Designing a minibinder for an OB domain-containing protein

The target is an OB domain-containing protein from Candidatus Woesearchaeota archaeon, possibly just one domain of it.

Target sequence: MPEDKPNQKRQLAHKARIKELINGKYVKEEGWQPNYIITNNKKQISRVNLIATIVSIPIEQDRNYQSITLDDGTGRISVRSFEQNKIFDNIQIGDVILLIGRPREYGNEIYLLPEILKKIQDKAWIKVREIELRNKKNMIQEDKEKKEVVEEKKEEIVEDIQESTADKVINIIKENDKGEGVDFEEILKQINDEKTINELLKKGELFEVRPGRLKVLE

Starting binder: NSEEREKQFIKIIRIIAKELREFGKSDSEILKQMRLLLKDYGVSDKEIIYLIKKALKDKDPELYEYFLSQ

Predicted complex (target, then binder):
Amino acid sequence: MPEDKPNQKRQLAHKARIKELINGKYVKEEGWQPNYIITNNKKQISRVNLIATIVSIPIEQDRNYQSITLDDGTGRISVRSFEQNKIFDNIQIGDVILLIGRPREYGNEIYLLPEILKKIQDKAWIKVREIELRNKKNMIQEDKEKKEVVEEKKEEIVEDIQESTADKVINIIKENDKGEGVDFEEILKQINDEKTINELLKKGELFEVRPGRLKVLE
Amino acid sequence: NSEEREKQFIKIIRIIAKELREFGKSDSEILKQMRLLLKDYGVSDKEIIYLIKKALKDKDPELYEYFLSQ
Repeated sequence: MPEDKPNQKRQLAHKARIKELINGKYVKEEGWQPNYIITNNKKQISRVNLIATIVSIPIEQDRNYQSITLDDGTGRISVRSFEQNKIFDNIQIGDVILLIGRPREYGNEIYLLPEILKKIQDKAWIKVREIELRNKKNMIQEDKEKKEVVEEKKEEIVEDIQESTADKVINIIKENDKGEGVDFEEILKQINDEKTINELLKKGELFEVRPGRLKVLE
Repeated sequence: NSEEREKQFIKIIRIIAKELREFGKSDSEILKQMRLLLKDYGVSDKEIIYLIKKALKDKDPELYEYFLSQ
């Protein structure tokens, strides 16, 4: 889909435990502001990065509605897709996955809209995440937009200088990423600005999942 | 408090290097994961280099020398 909506800001995908989400409070914002969860520690999460095990896949699913249930040892959360896509293809109960998603609420139940779902085959990734979450006391994922706005203002030093082109690159990757990143040459065909892509890589906004394939880093 | 933040990052990258080595990861992959982790927490490229050097110099000389050769 051509990007017609205003892309006012990119939200950090916060690494979190499911319990932090389900014990938090959902906040619905007006206009184009992202909805978020306020955690018990006053962190605002509008995008989340989870590593969890799939523990349920309902047997009877509509082609236009699919869901799974995740468990990370601290709680369970539903991930729901309301459109026909392939994000839940080739998964099964017992898979450990990385999920990037956005919190939503229906019927007083918090769930996630998925953006990225990737199977984790390498137990080292699970261990790294455990270390990160256990030792996060002074390791706060920086959310530049919240800092600048008192709560929601954007990081403006680099983003103002290249905001429109950098945002286009990010959006192209988000719209074309099927779970394994987007081909670097495909990005160049749409935005012939290798300097901007390299600056995003240097800033840590993008990363290579393997040579020549880029993902947005959360 | 930036000193406590720095100490925590150094502690975490040391632990990650040890654990990833036990999983059989190469020096290149271990360094990549350190950089990605620090990037997730908003650490600049310049500070990432500093933190990795400080974390490895006296604790993991082989990985330190590999890092310098990059």

All structures here are computed, and whether a change strengthens, weakens or maintains binding is likewise a prediction, not a measurement.

1. What does K25H/G42E do to the starting design, when the binder's loop residue Lys25 forms a salt bridge with target Asp122 and Gly42 makes no stable contact? The variant is far less likely to bind, by the model, and cannot be placed reliably on the target. Histidine is shorter than lysine and mostly uncharged, so the salt bridge may be lost, though replacing a flexible loop glycine could also matter.

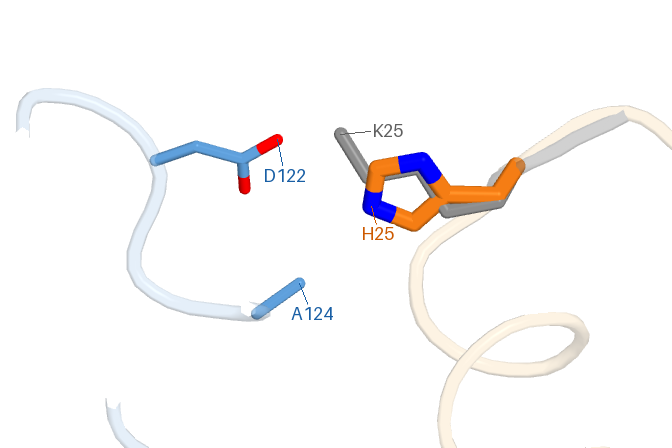
K25H near target Asp122 and Ala124, overlaid on the baseline pose, with the old side chain gray, the new one orange and target residues blue. These views use one predicted model apiece and draw its polar contacts as dashes; the text counts only contacts that most of the models share.

2. In the binder's first helix, Gln8 touches target Asn138, and Leu20 rests on Ala124 and Val128. How does Q8H/L20Y fare? It brings a large predicted loss, with no trustworthy binding pose. Tyrosine may be too bulky or polar for the small nonpolar patch under Leu20, but its effect cannot be separated from that of His8.

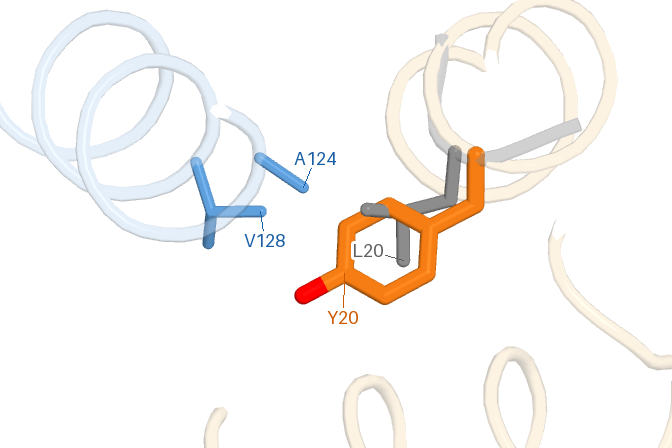
L20Y overlaid on the baseline pose, beside target Ala124 and Val128.

3. What follows from I12V/F23Q, given that first-helix Ile12 meets target Asn135 and Met139, while Phe23 covers Lys123, Ala124 and Lys127? This is a much poorer predicted binder, and its position on the target is uncertain. Both changes remove hydrophobic surface, which plausibly weakens the helix's hold in two places.

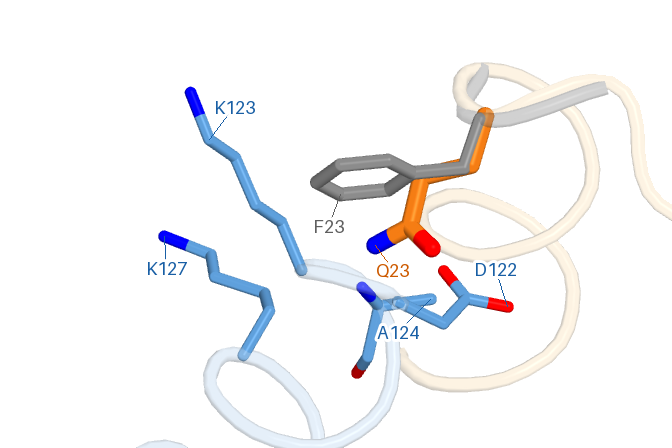
F23Q overlaid on the baseline pose, with target Asp122, Lys123, Ala124 and Lys127.

4. Neither Leu36 in the binder's second helix nor Tyr66 in its fourth touches the target consistently. What is the effect of L36E/Y66V? The variant is far inferior by the score and finds no dependable pose. The baseline's contacts do not explain this, although losing two large hydrophobic side chains might unsettle the binder's own fold.

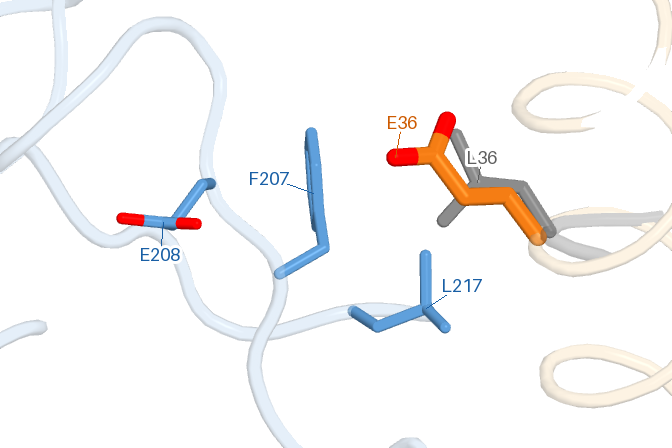
L36E overlaid on the baseline pose, with target Phe207, Glu208 and Leu217.

5. How does L20Q/D45Q compare, where Leu20 lies against target Ala124 and Val128, and third-helix Asp45 has no lasting contact? The model rates it much less likely to bind and leaves its placement unresolved. Glutamine brings a polar amide to a nonpolar patch. Together with the tyrosine variant, this hints that position 20 suits an aliphatic side chain, though neither change was tested alone.

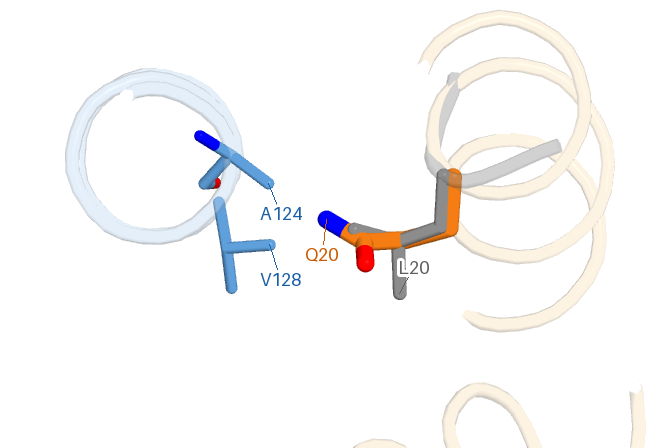
L20Q overlaid on the baseline pose, next to target Ala124 and Val128.

6. The binder's Gln8 contacts target Asn138, and second-helix Leu37 leans on Glu132. What happens with Q8T/L37N? A large predicted loss follows, without a credible pose. Both replacements favor helices less than the originals do, and asparagine also gives up leucine's nonpolar surface, so either could be responsible.

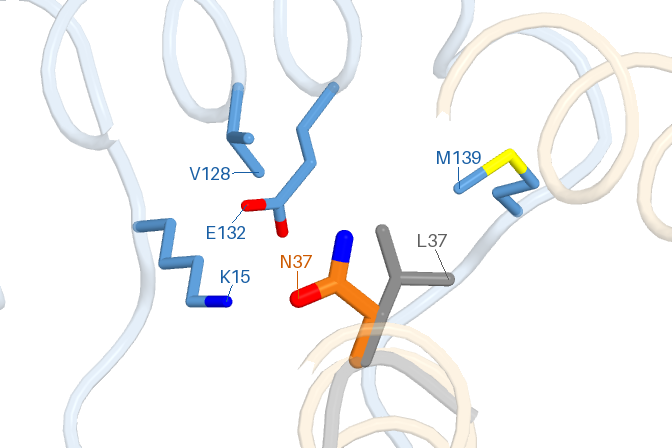
L37N overlaid on the baseline pose, among target Lys15, Val128, Glu132 and Met139.

7. What comes of R5D/E19Y in the first helix, where Arg5 has no regular partner and Glu19 lies along target Lys127 and Ile131? By the score, the variant is far inferior, and the model cannot settle where it sits. Tyrosine removes a negative charge beside a target lysine, which may cost some attraction. The charge reversal at position 5 could contribute too.

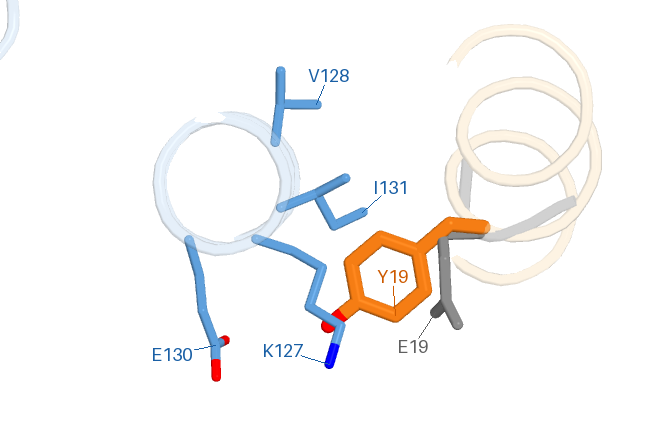
E19Y overlaid on the baseline pose, with target Lys127, Val128, Glu130 and Ile131.

8. Second-helix Asp40 touches target Lys15 and forms a salt bridge with it, but also sits near the like-charged Glu132, while Gln8 meets Asn138. Where does Q8E/D40M leave the design? It becomes a far poorer predicted binder with no well-defined pose. Methionine would relieve the repulsion but forfeit the salt bridge, which may be worth more. The added charge at position 8 is another possible cause.

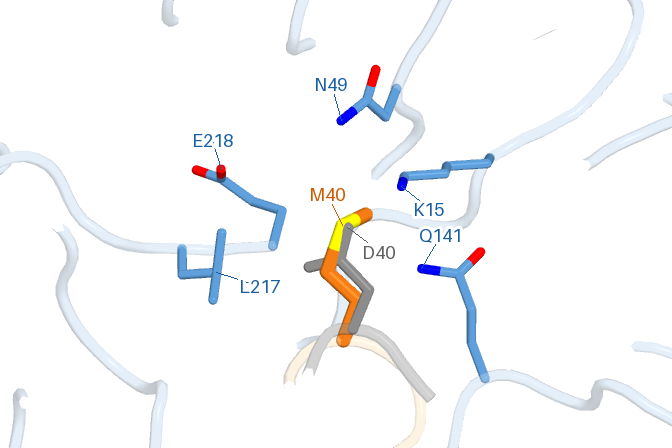
D40M overlaid on the baseline pose, with target Lys15, Asn49, Gln141, Leu217 and Glu218.

9. What does F23A/D45I do, with Phe23 spanning target Lys123, Ala124 and Lys127, and Asp45 lacking a stable contact? The predicted loss is large, and no reliable arrangement of the complex emerges. Alanine removes the whole ring, so lost coverage is a likely reason, as with glutamine here. The change at position 45 prevents a firm assignment.

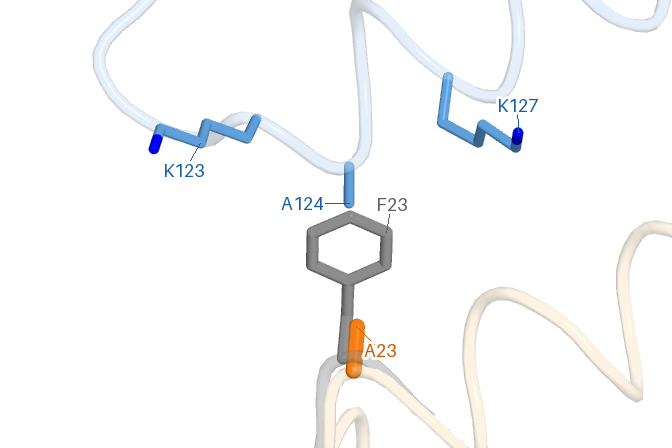
F23A overlaid on the baseline pose, facing target Lys123, Ala124 and Lys127.

10. In the first helix, Glu3 makes no consistent contact, and Ile12 touches target Asn135 and Met139. How does E3N/I12F fare? It is far more likely to bind, by the model, and becomes the baseline with both changes kept. The binder shifts, and Phe12 reaches Ile131 and Glu132 as well as Met139. The binder's Leu37 picks up target Val128, and Asp40 forms a hydrogen bond with Glu142, backbone to backbone. Since Asn3 still has no partner, the larger ring filling space along the target helix is the likelier cause, though it is not isolated.

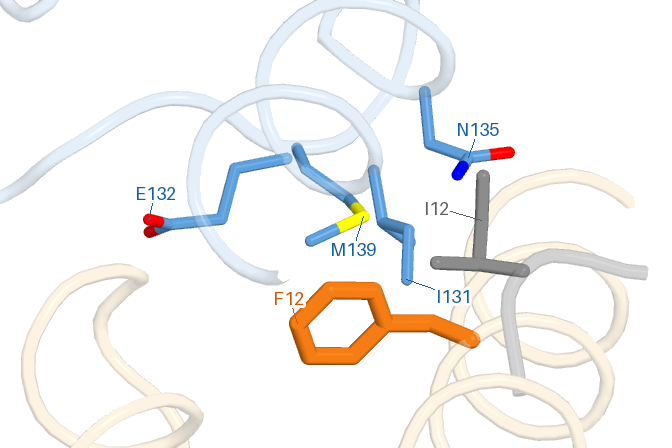
I12F among target Ile131, Glu132, Asn135 and Met139.

11. In this baseline, the binder's Arg5 only grazes target Asn138, and the loop residue Ser44 has no lasting contact. What is the effect of R5K/S44D? The variant is a much poorer predicted binder, and its pose is no longer dependable. So little direct contact does not account for a drop of this size.

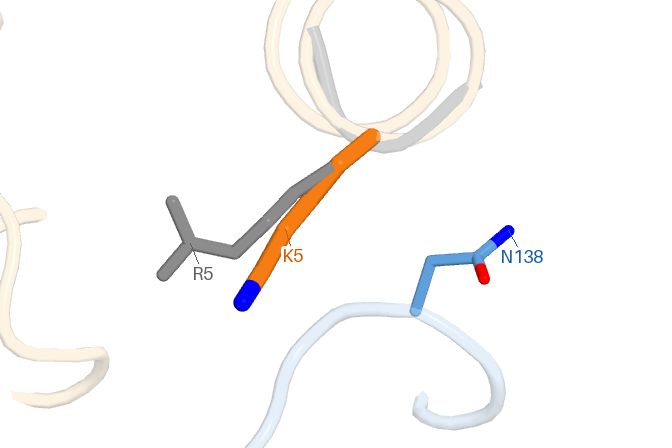
R5K overlaid on the baseline pose, near target Asn138.

12. What happens with F12I/I15M, when Phe12 lies against target Ile131, Glu132 and Met139, and Ile15, a helical turn along, touches Ile131? The result is a large predicted loss. Met15 keeps Ile131, but the pose moves and Ile12 returns to Asn135 and Met139. The binder also loses Leu37's contact with target Val128, Asp40's backbone bond to Glu142 and Tyr41's hydrogen bond to Glu132. This reversal supports the idea that the ring helps seat both helices, although Met15 may share the blame.

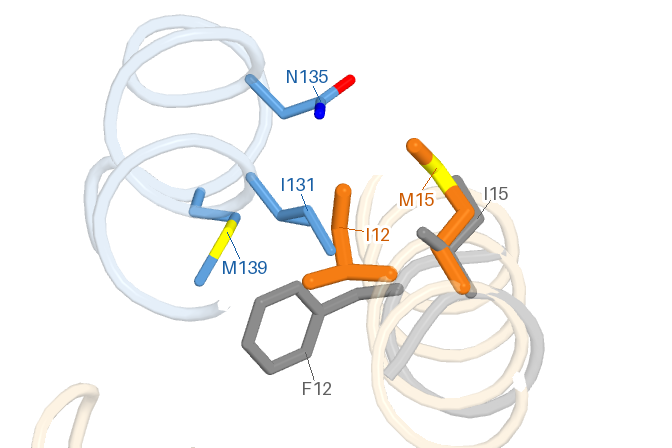
F12I/I15M with target Ile131, Asn135 and Met139, the earlier binder overlaid on the new pose.

13. The binder's Ile15 rests on target Ile131, and second-helix Gln33 touches Trp125. How does I15Q/Q33F compare? It is superior by the score, and both changes pass into the baseline. Gln15 retains Ile131 and adds a hydrogen bond to Asn135, while Phe33 spreads across Asp122, Ala124 and Trp125. As the pose adjusts, the binder's Glu19 gains a salt bridge with target Arg134 and Leu36 meets Trp125. Phe9 lets go of Met139, Ile16 leaves Ile131, and Asp40 loses its bond to Glu142. The new polar links and broader aromatic contact probably outweigh these losses, but neither change can claim sole credit.

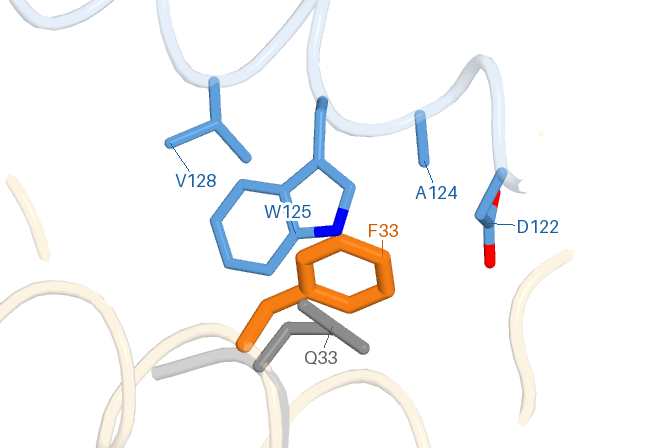
Q33F with target Asp122, Ala124, Trp125 and Val128, the earlier binder overlaid on the new pose.

14. What follows from F12L/E19Y, now that Phe12 contacts target Ile131, Glu132 and Asn135, and Glu19 lies on Lys127 and Ile131 while pairing with Arg134? The model finds this variant far less likely to bind. Leu12 misses Asn135, and Tyr19 keeps its two neighbors but cannot form the salt bridge. In the shifted pose, the binder's Ile16 regains target Ile131 and Phe23 slips off Lys123. Both the smaller side chain and the missing charge are plausible causes.

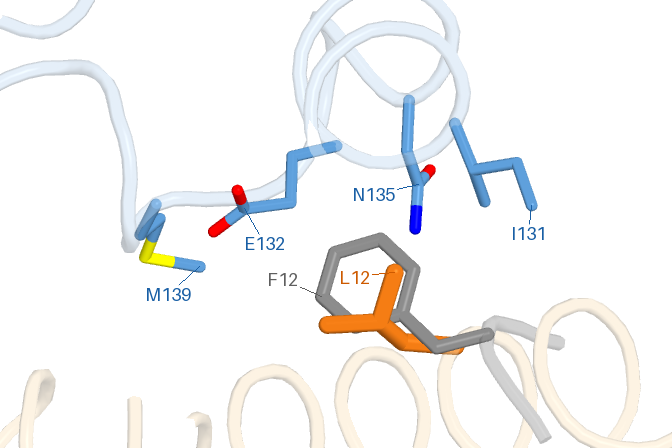
F12L beside target Ile131, Glu132, Asn135 and Met139.

15. The binder's Phe23 sits on target Lys123 and Ala124, and Phe33 on Asp122, Ala124 and Trp125. What does F23L/F33I do? It produces a large predicted loss. The pose changes, leaving Leu23 with only Ala124 and Ile33 with only Trp125. Both replacements are hydrophobic, which suggests that this end of the target helix needs the reach and flat face of at least one of the rings.

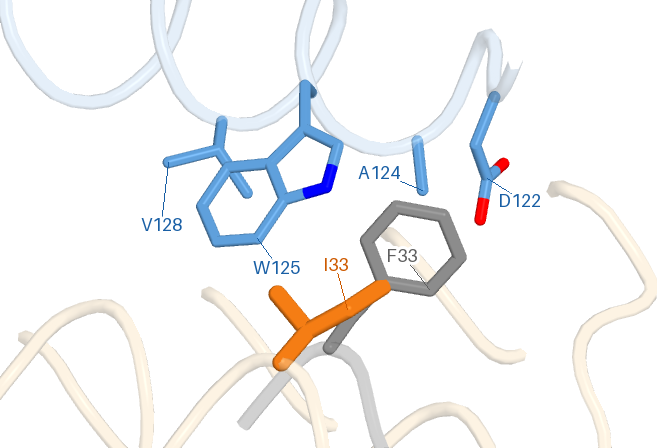
F33I with target Asp122, Ala124, Trp125 and Val128.

16. How does Q15I/R21K fare, given that first-helix Gln15 touches target Ile131 and hydrogen-bonds to Asn135, while Arg21 has no stable partner? It is a poorer predicted binder, so the baseline stands. Ile15 keeps Ile131 but cannot make the hydrogen bond, and the binder's Ile16 returns to Ile131 as the pose shifts. Lys21 also lacks a partner, making the missing bond the likelier explanation, though the two changes are not separated.

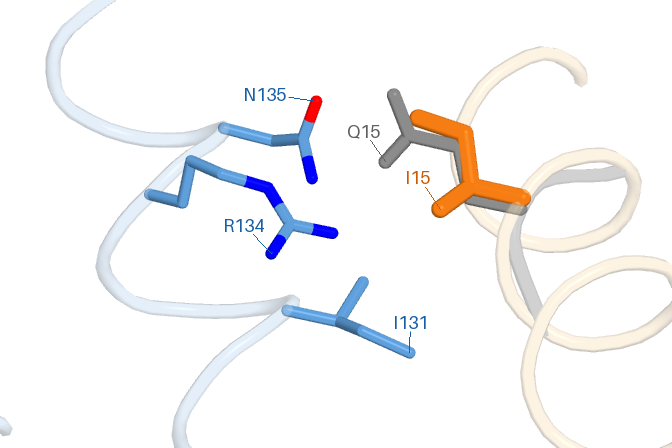
Q15I with target Ile131, Arg134 and Asn135, the earlier binder overlaid on the new pose.

The best design is variant 13, which carries E3N/I12F/I15Q/Q33F. It is a far better predicted binder than the starting design, and its interface is modelled with confidence.

Final binder: NSNEREKQFIKFIRQIAKELREFGKSDSEILKFMRLLLKDYGVSDKEIIYLIKKALKDKDPELYEYFLSQ

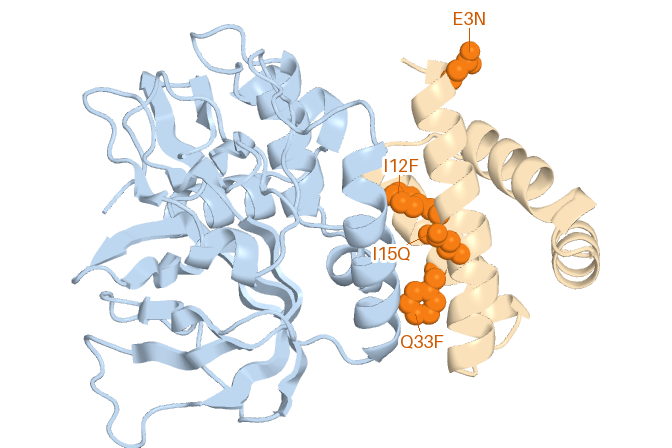
The whole final complex, with the target pale blue, the binder pale orange and the side chains that differ from the start as orange spheres.

Against this target, the predictions favor two binder helices laid along the largely helical stretch from Asp122 to Met139, with aromatic side chains at three positions. Phe12 covers target Ile131, Glu132 and Asn135, while Phe23 and Phe33 share the patch from Asp122 to Trp125. Between them, the binder's Leu20 and Leu37 supply aliphatic contact with target Val128, and Leu36 meets Trp125.

Around this core, the favored design matches polar side chains to specific target partners. Gln15 hydrogen-bonds to target Asn135 and Tyr41 to Glu132, and Gln8 lies against Asn138 and Met139. The binder's acidic Glu19 and Asp40 pair with target Arg134 and Lys15, and its basic Lys25 pairs with Asp122.

The predictions argue against shrinking the three phenylalanines, even to other hydrophobic residues, putting polar groups at the leucine positions, or removing the salt-bridging charges. Positions with little or no target contact are not automatically safe to change either. Because every variant carries two changes, these preferences are inferences, with the most direct support for phenylalanine at position 12 and glutamine at position 15.